Student: What surface does this nanobody cover on its target, an endonuclease domain-containing protein from Sphingomonadaceae? Here are the sequences.

Target: MTLPEGLLWQALRQRPNGFKFRRQHPAGIYILDFYCAVVRLAIEVDGSSHDGPDALRHDAARTHWLTAQGVTVLRITAADILRDLPAVVDHIISHSQRLLPLHRSPCRGGMITSGTRQIAHVPPPAH

Starting nanobody: QVQLQESGGGLVQPGGSLRLSCAASGSISNIYTAGWYRQVPGKERELVATISKSGSPMFADSARGRFTISRGNAKNTVYLQMNNLKPEDTAVYYCWSAYFTSSVSFTWGQGTQVTVSS

Computed backbone of the complex, before any changes:
């Protein structure tokens, strides 16, 4: 795990504002850097794994496929993490909070249950 | 609330060593990671090293192999041992801590000057 990823993980593993993130979460043929199931949010650290044109094509296909599965993808640069980790964490938590009403399990009779929205299984991509 | 007090900066010749200390006070049980940033005037600050609550260190590329980071026995103090110092290491060094209550918060010390010159 790279230094930027490690820094971000140390913050996210604390479950800030109650949000649970998982590290290295499988999704089809992809491995997500971080994933919060309750809001179906993937966090991807750019500059942590690939360079060049092939990486850019792969990233676009990955994002398109994840979006089709109902996963929101938030990309964070390694440089921003190293420069201003507090701002990055605040950004992630604010984004998660904005997504939360869209993904909470509906309550019949007005009671909100614990969110169980998760990628229990993300179908493999068609080729 | 966490408060940090740094010490150990100074003037040193290239190739020399310095040990920076950071003492934390206040709600220190909530600290889950600590470390050091540095800043050259007019440039953005950069991370130097971190140490988790369990003692696992992480280093920026510029520090790897030359610097070590550790906790004191009382666990309220973090040390940065800097060896083989170079003029490029000249900066103000800030201790920082990340702590968690219901959200993640950060605090910085006042900074200590490290100057590496012949």

Tutor: It covers helical stretches around target L3 to Q14 and L82 to D90, plus neighbouring loop residues. The binder's CDR loops and framework both take part, and its numbering is simply sequential. All structures and binding effects here are computed, not measured. Each round mutates the working design, the best binder so far, and is compared with it.

Student: The first round makes Y32E and S103L. In CDR1, Y32 packs against target Q10, A11 and Q14, while S103 in CDR3 grazes target N17. What happens?

Tutor: The variant underperforms in silico and has no reliable pose. Charged glutamate may be a poor substitute for a ring lying against a helix, but the two mutations cannot be separated.

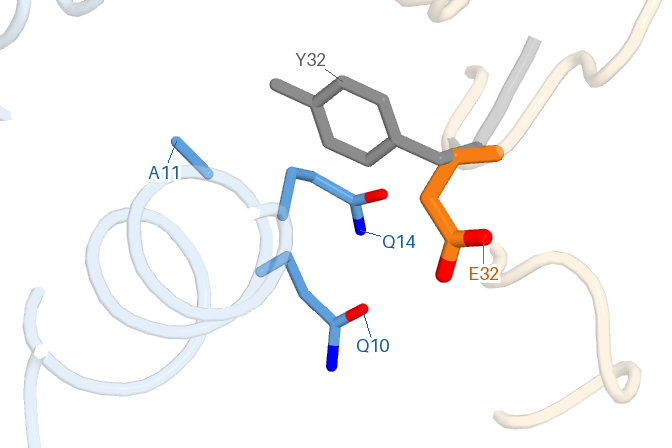
Y32E overlaid on the earlier pose near target Q10, A11 and Q14, with the old side chain gray, the new one orange and the target's residues blue. Here and below, any dashes link polar atoms that lie close in one sampled model; a bond that most other predictions lack is treated as absent in the text.

Student: What about F100Q with S102H, both in CDR3? F100 rests on target Q14 and P16, and S102 makes a backbone-to-backbone hydrogen bond with target N17.

Tutor: That is a predicted loss, with the binder's placement uncertain. Glutamine may lack the broad nonpolar face that phenylalanine offers the proline.

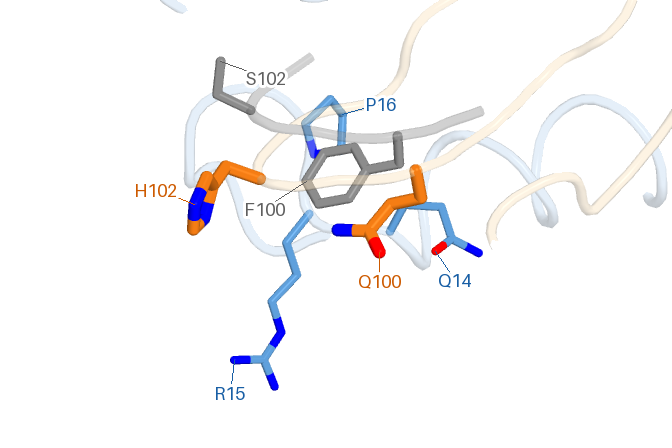
F100Q and S102H with target Q14, R15 and P16.

Student: Y32W enlarges the ring on target Q10, A11 and Q14, and S52N changes a CDR2 serine that brushes Q10. How do they fare?

Tutor: The modelled interface deteriorates, and no pose is trustworthy. Both side chains grow near target Q10, so crowding is possible.

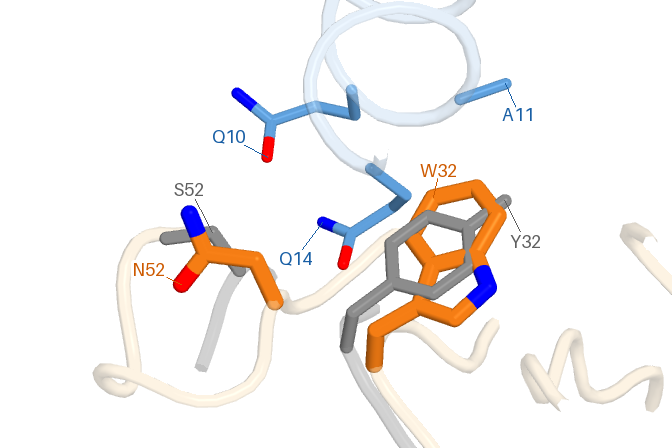
Y32W and S52N with target Q10, A11 and Q14.

Student: Y32V and F100L replace two rings that touch target Q14 with smaller aliphatic groups. What then?

Tutor: The pair underperforms in silico. With no dependable pose, contacts cannot show which replacement matters.

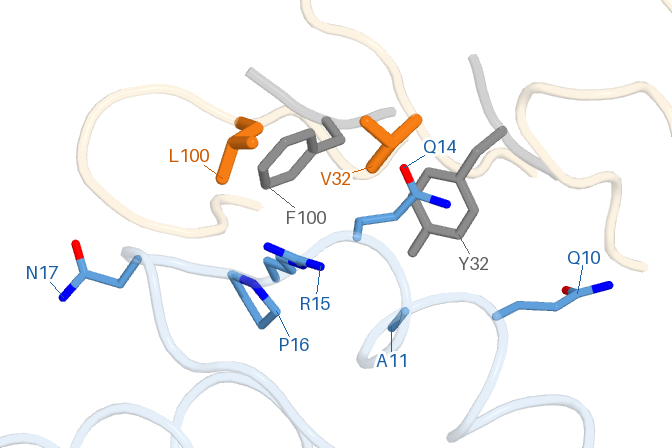
Y32V and F100L with target Q10, A11 and Q14 through N17.

Student: Suppose Y32V comes with S54R and M58L in CDR2. S54 has no stable contact, and M58 lies against target L3 and G6.

Tutor: A predicted loss follows, again without a clear pose. Branched leucine might fit the shallow surface at target G6 less well than flexible methionine, though that is conjecture.

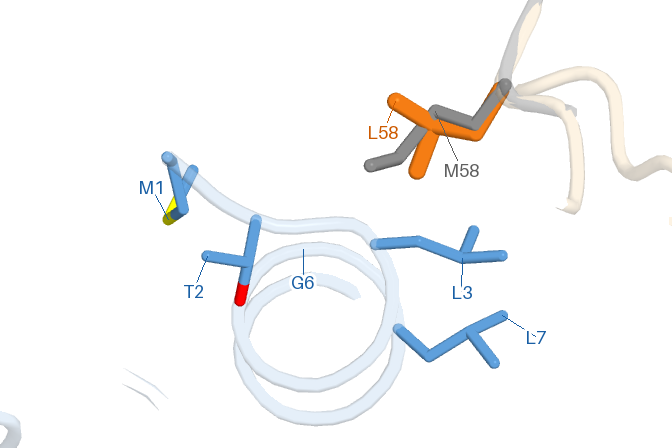
M58L overlaid on the earlier pose near target M1, T2, L3, G6 and L7.

Student: And Y32L, F100I and F106A? Besides the two rings at target Q14, this changes a CDR3 ring covering target L85 and P86.

Tutor: The modelled interface deteriorates and the pose is unresolved. Removing these rings together may give up too much nonpolar surface.

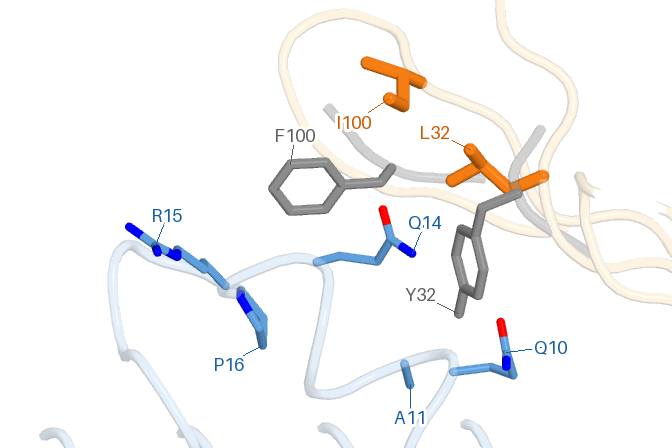
Y32L and F100I overlaid on the earlier pose near target Q10, A11, Q14, R15 and P16.

Student: Next come S52T, beside target Q10, S102H, at the backbone bond to target N17, and F106P, over target L85 and P86.

Tutor: This variant also underperforms in silico, with no convincing placement. Proline restricts the backbone and could distort CDR3, but its effect is not isolated.

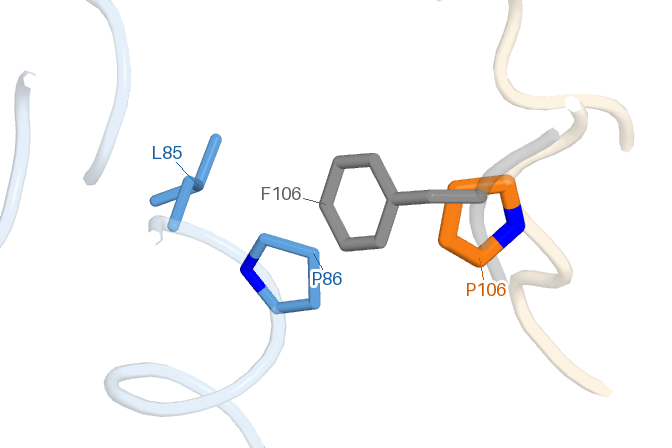
F106P overlaid on the earlier pose near target L85 and P86.

Student: What of Y32N and F100I, where the old rings span target Q10, A11, Q14 and P16?

Tutor: It is a predicted loss, and the pose is too uncertain to explain it. The starting sequence remains the working design.

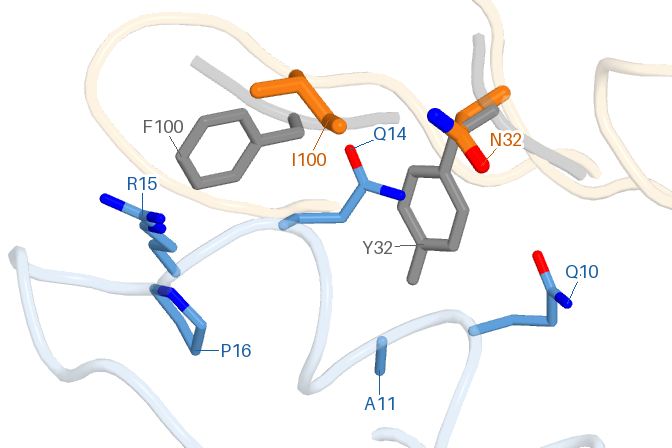
Y32N and F100I overlaid on the earlier pose near target Q10, A11, Q14, R15 and P16.

Student: Now take A98L and F106Q in CDR3. A98 has no lasting contact, and F106 covers target L85 and P86.

Tutor: The modelled interface improves, and both mutations enter the working design. L98 reaches target L85, while Q106 keeps the contact with P86. Leucine plausibly takes over the hydrophobic packing, letting position 106 be polar. The gain comes despite binder R45 losing its hydrogen bond to the target R83 backbone, and binder L47 and T50 easing off target L7.

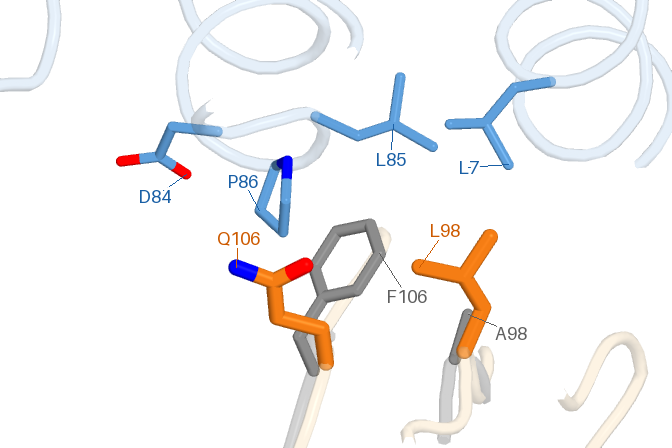
F106Q and A98L with target L7, D84, L85 and P86.

Student: How about S52D, S102I and S105D? The serines respectively brush target Q10, bond to the N17 backbone and brush P86.

Tutor: Together they outperform the working design in silico and are carried forward. Contacts at these positions hardly change, so they do not explain the gain. I102 keeps the N17 bond, which uses main-chain atoms and so need not depend on serine.

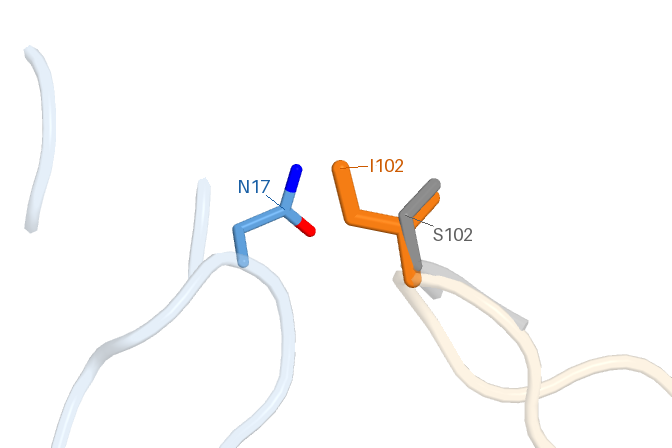
S102I with target N17.

Student: Then Y32L, M58Y and Q106W. Y32 sits on target Q10, A11 and Q14, and M58 on L3 and G6. Q106 touches target P86 and now also hydrogen-bonds to D84.

Tutor: The predicted loss is large, and no reliable pose emerges. Tryptophan is unlikely to reproduce glutamine's bond to target D84, and tyrosine may be bulky for position 58. None of these is kept.

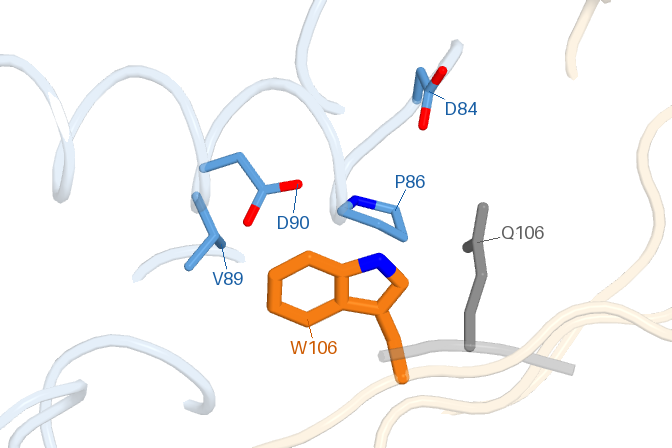
Q106W with target D84, P86, V89 and D90.

Student: What if Y32V, at target Q10, A11 and Q14, is paired with S56N, at a CDR2 position with no regular contact?

Tutor: This gives a predicted gain, and both join the working design. V32 packs only on target Q14, and N56 still makes no steady contact. Binder L98 now reaches target A11, while F100 leaves P16. Perhaps the smaller valine lets L98 settle against the helix. Y32V also appeared in two losing variants, so its value may depend on L98 or its other companions.

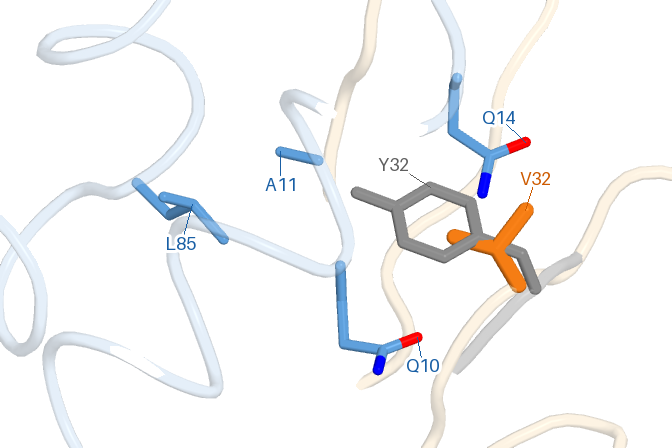
Y32V with target Q10, A11, Q14 and L85.

Student: Consider L98M and S103V. L98 packs on target A11 and L85, and S103 lightly touches P16, N17, V89 and D90.

Tutor: The variant underperforms in silico. M98 keeps both contacts and adds target Q10, while V103 only grazes N17. Binder V32 gains target Q10 and F100 regains P16, but Q106 loses its bond to D84. The extra packing may come with a shift that costs that bond.

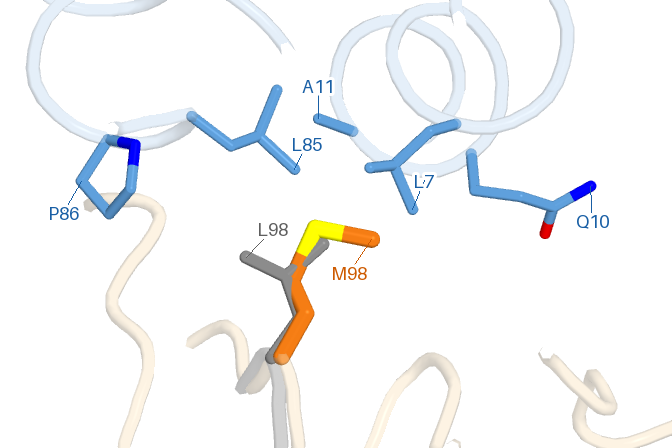
L98M with target L7, Q10, A11, L85 and P86.

Student: And V32L with D52G? V32 rests on target Q14, and D52 skims Q10.

Tutor: The modelled interface deteriorates sharply. L32 still meets target Q14, but G52 has no stable contact. Binder L98 loses target A11 and I102 loses its backbone bond to N17, although T50 and F100 regain L7 and P16. Larger leucine may displace CDR3, or glycine may loosen CDR2.

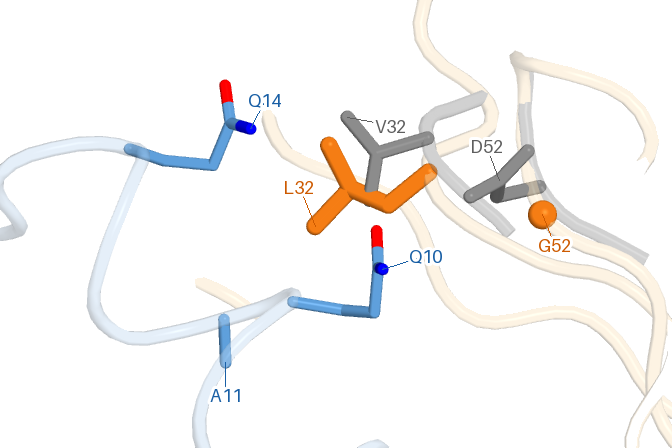
V32L and D52G with target Q10, A11 and Q14.

Student: T50S, S103G and D105N alter light contacts: T50 in CDR2 with target L7, S103 around N17 and V89, and D105 with P86. What follows?

Tutor: The prediction is about level, so the working design stays. S50 hydrogen-bonds to target Q10, G103 loses its contacts, and N105 still brushes P86. Binder D52 packs on target Q10 and forms a salt bridge with R13, and L47 returns to L7. However, binder L98 loses target A11, F100 loses Q14, and I102 loses the N17 backbone bond. Gains elsewhere seem to offset losses along CDR3.

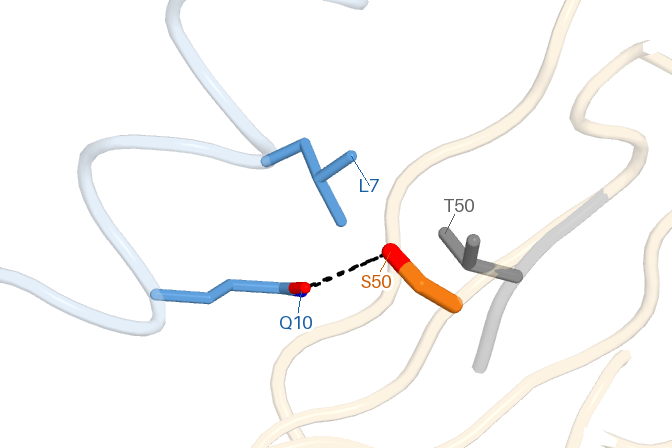
T50S with target L7 and Q10.

Student: What about I102Y and Q106D? I102 both packs on target N17 and bonds to its backbone, and Q106 engages target D84 and P86.

Tutor: That brings a large predicted loss, with no credible pose. Aspartate would put a negative charge beside target D84, so repulsion is a likely factor, though the bulky tyrosine may contribute.

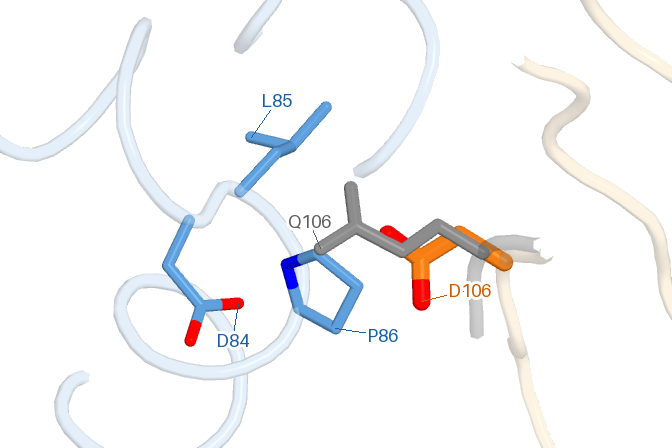
Q106D overlaid on the earlier pose near target D84, L85 and P86.

Student: How do F100V and D105S fare? F100 lies on target Q14, and D105 just reaches P86.

Tutor: They underperform in silico. V100 and S105 retain those contacts, yet the hydrogen bonds from binder I102 to target N17 and from Q106 to D84 both disappear. One or both of the old residues may help hold CDR3 in shape.

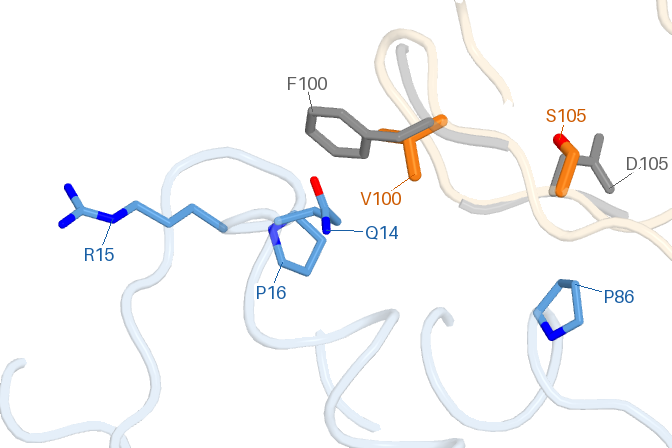
F100V and D105S with target Q14, R15, P16 and P86.

Student: And M58Y with I102M? M58 covers target L3 and G6, and I102 has its packing and backbone bond at N17.

Tutor: The modelled interface deteriorates greatly. Y58 keeps only target L3, and M102 merely skims P16 and N17, without the backbone bond. Binder Q106 also loses its bond to target D84, although V32 gains Q10 and F100 gains P16. Tyrosine may fit poorly over G6, and methionine may brace the loop less well than branched isoleucine.

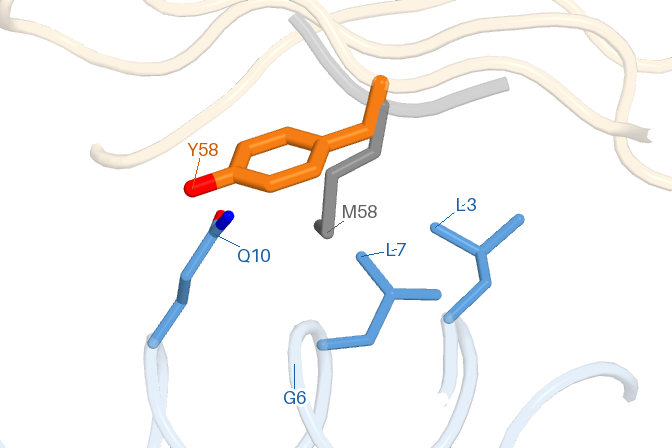
M58Y with target L3, G6, L7 and Q10.

Student: Which design is best overall?

Tutor: The one carrying Y32V, S52D, S56N, A98L, S102I, S105D and F106Q. It far outperforms the start in silico, and its interface is predicted with confidence.

Final nanobody: QVQLQESGGGLVQPGGSLRLSCAASGSISNIVTAGWYRQVPGKERELVATIDKSGNPMFADSARGRFTISRGNAKNTVYLQMNNLKPEDTAVYYCWSLYFTISVDQTWGQGTQVTVSS

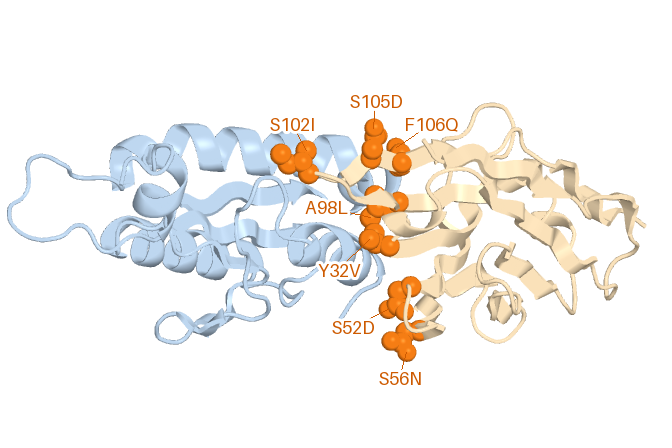
The whole final complex, with the target pale blue, the binder pale orange and side chains that differ from the start as orange spheres.

Student: So what does this target want from a binder?

Tutor: The predictions favor hydrophobic cover for its helices: binder L98 on target A11 and L85, V104 on A11, P86 and V89, W96 on L7, L47 on L3 and L82, and flexible M58 on L3 and G6. At target Q14, they favor aromatic F100 and, with L98 present, compact V32.

Polar anchors surround that packing. Binder Y37 bonds to the target L82 backbone, E44 pairs with R83, neutral Q106 bonds to D84, and the I102 backbone meets N17. Binder Y37, E44, L47, W96 and V104 are never varied, so their support comes from modelled contacts alone.

Because mutations always come in groups, the cautions are tentative. The predictions argue against an acid facing target D84, tyrosine at binder position 58, leucine at 32 and replacing F100. Above all, they favor keeping the hydrogen bonds to target N17 and D84 over adding packing elsewhere at their expense.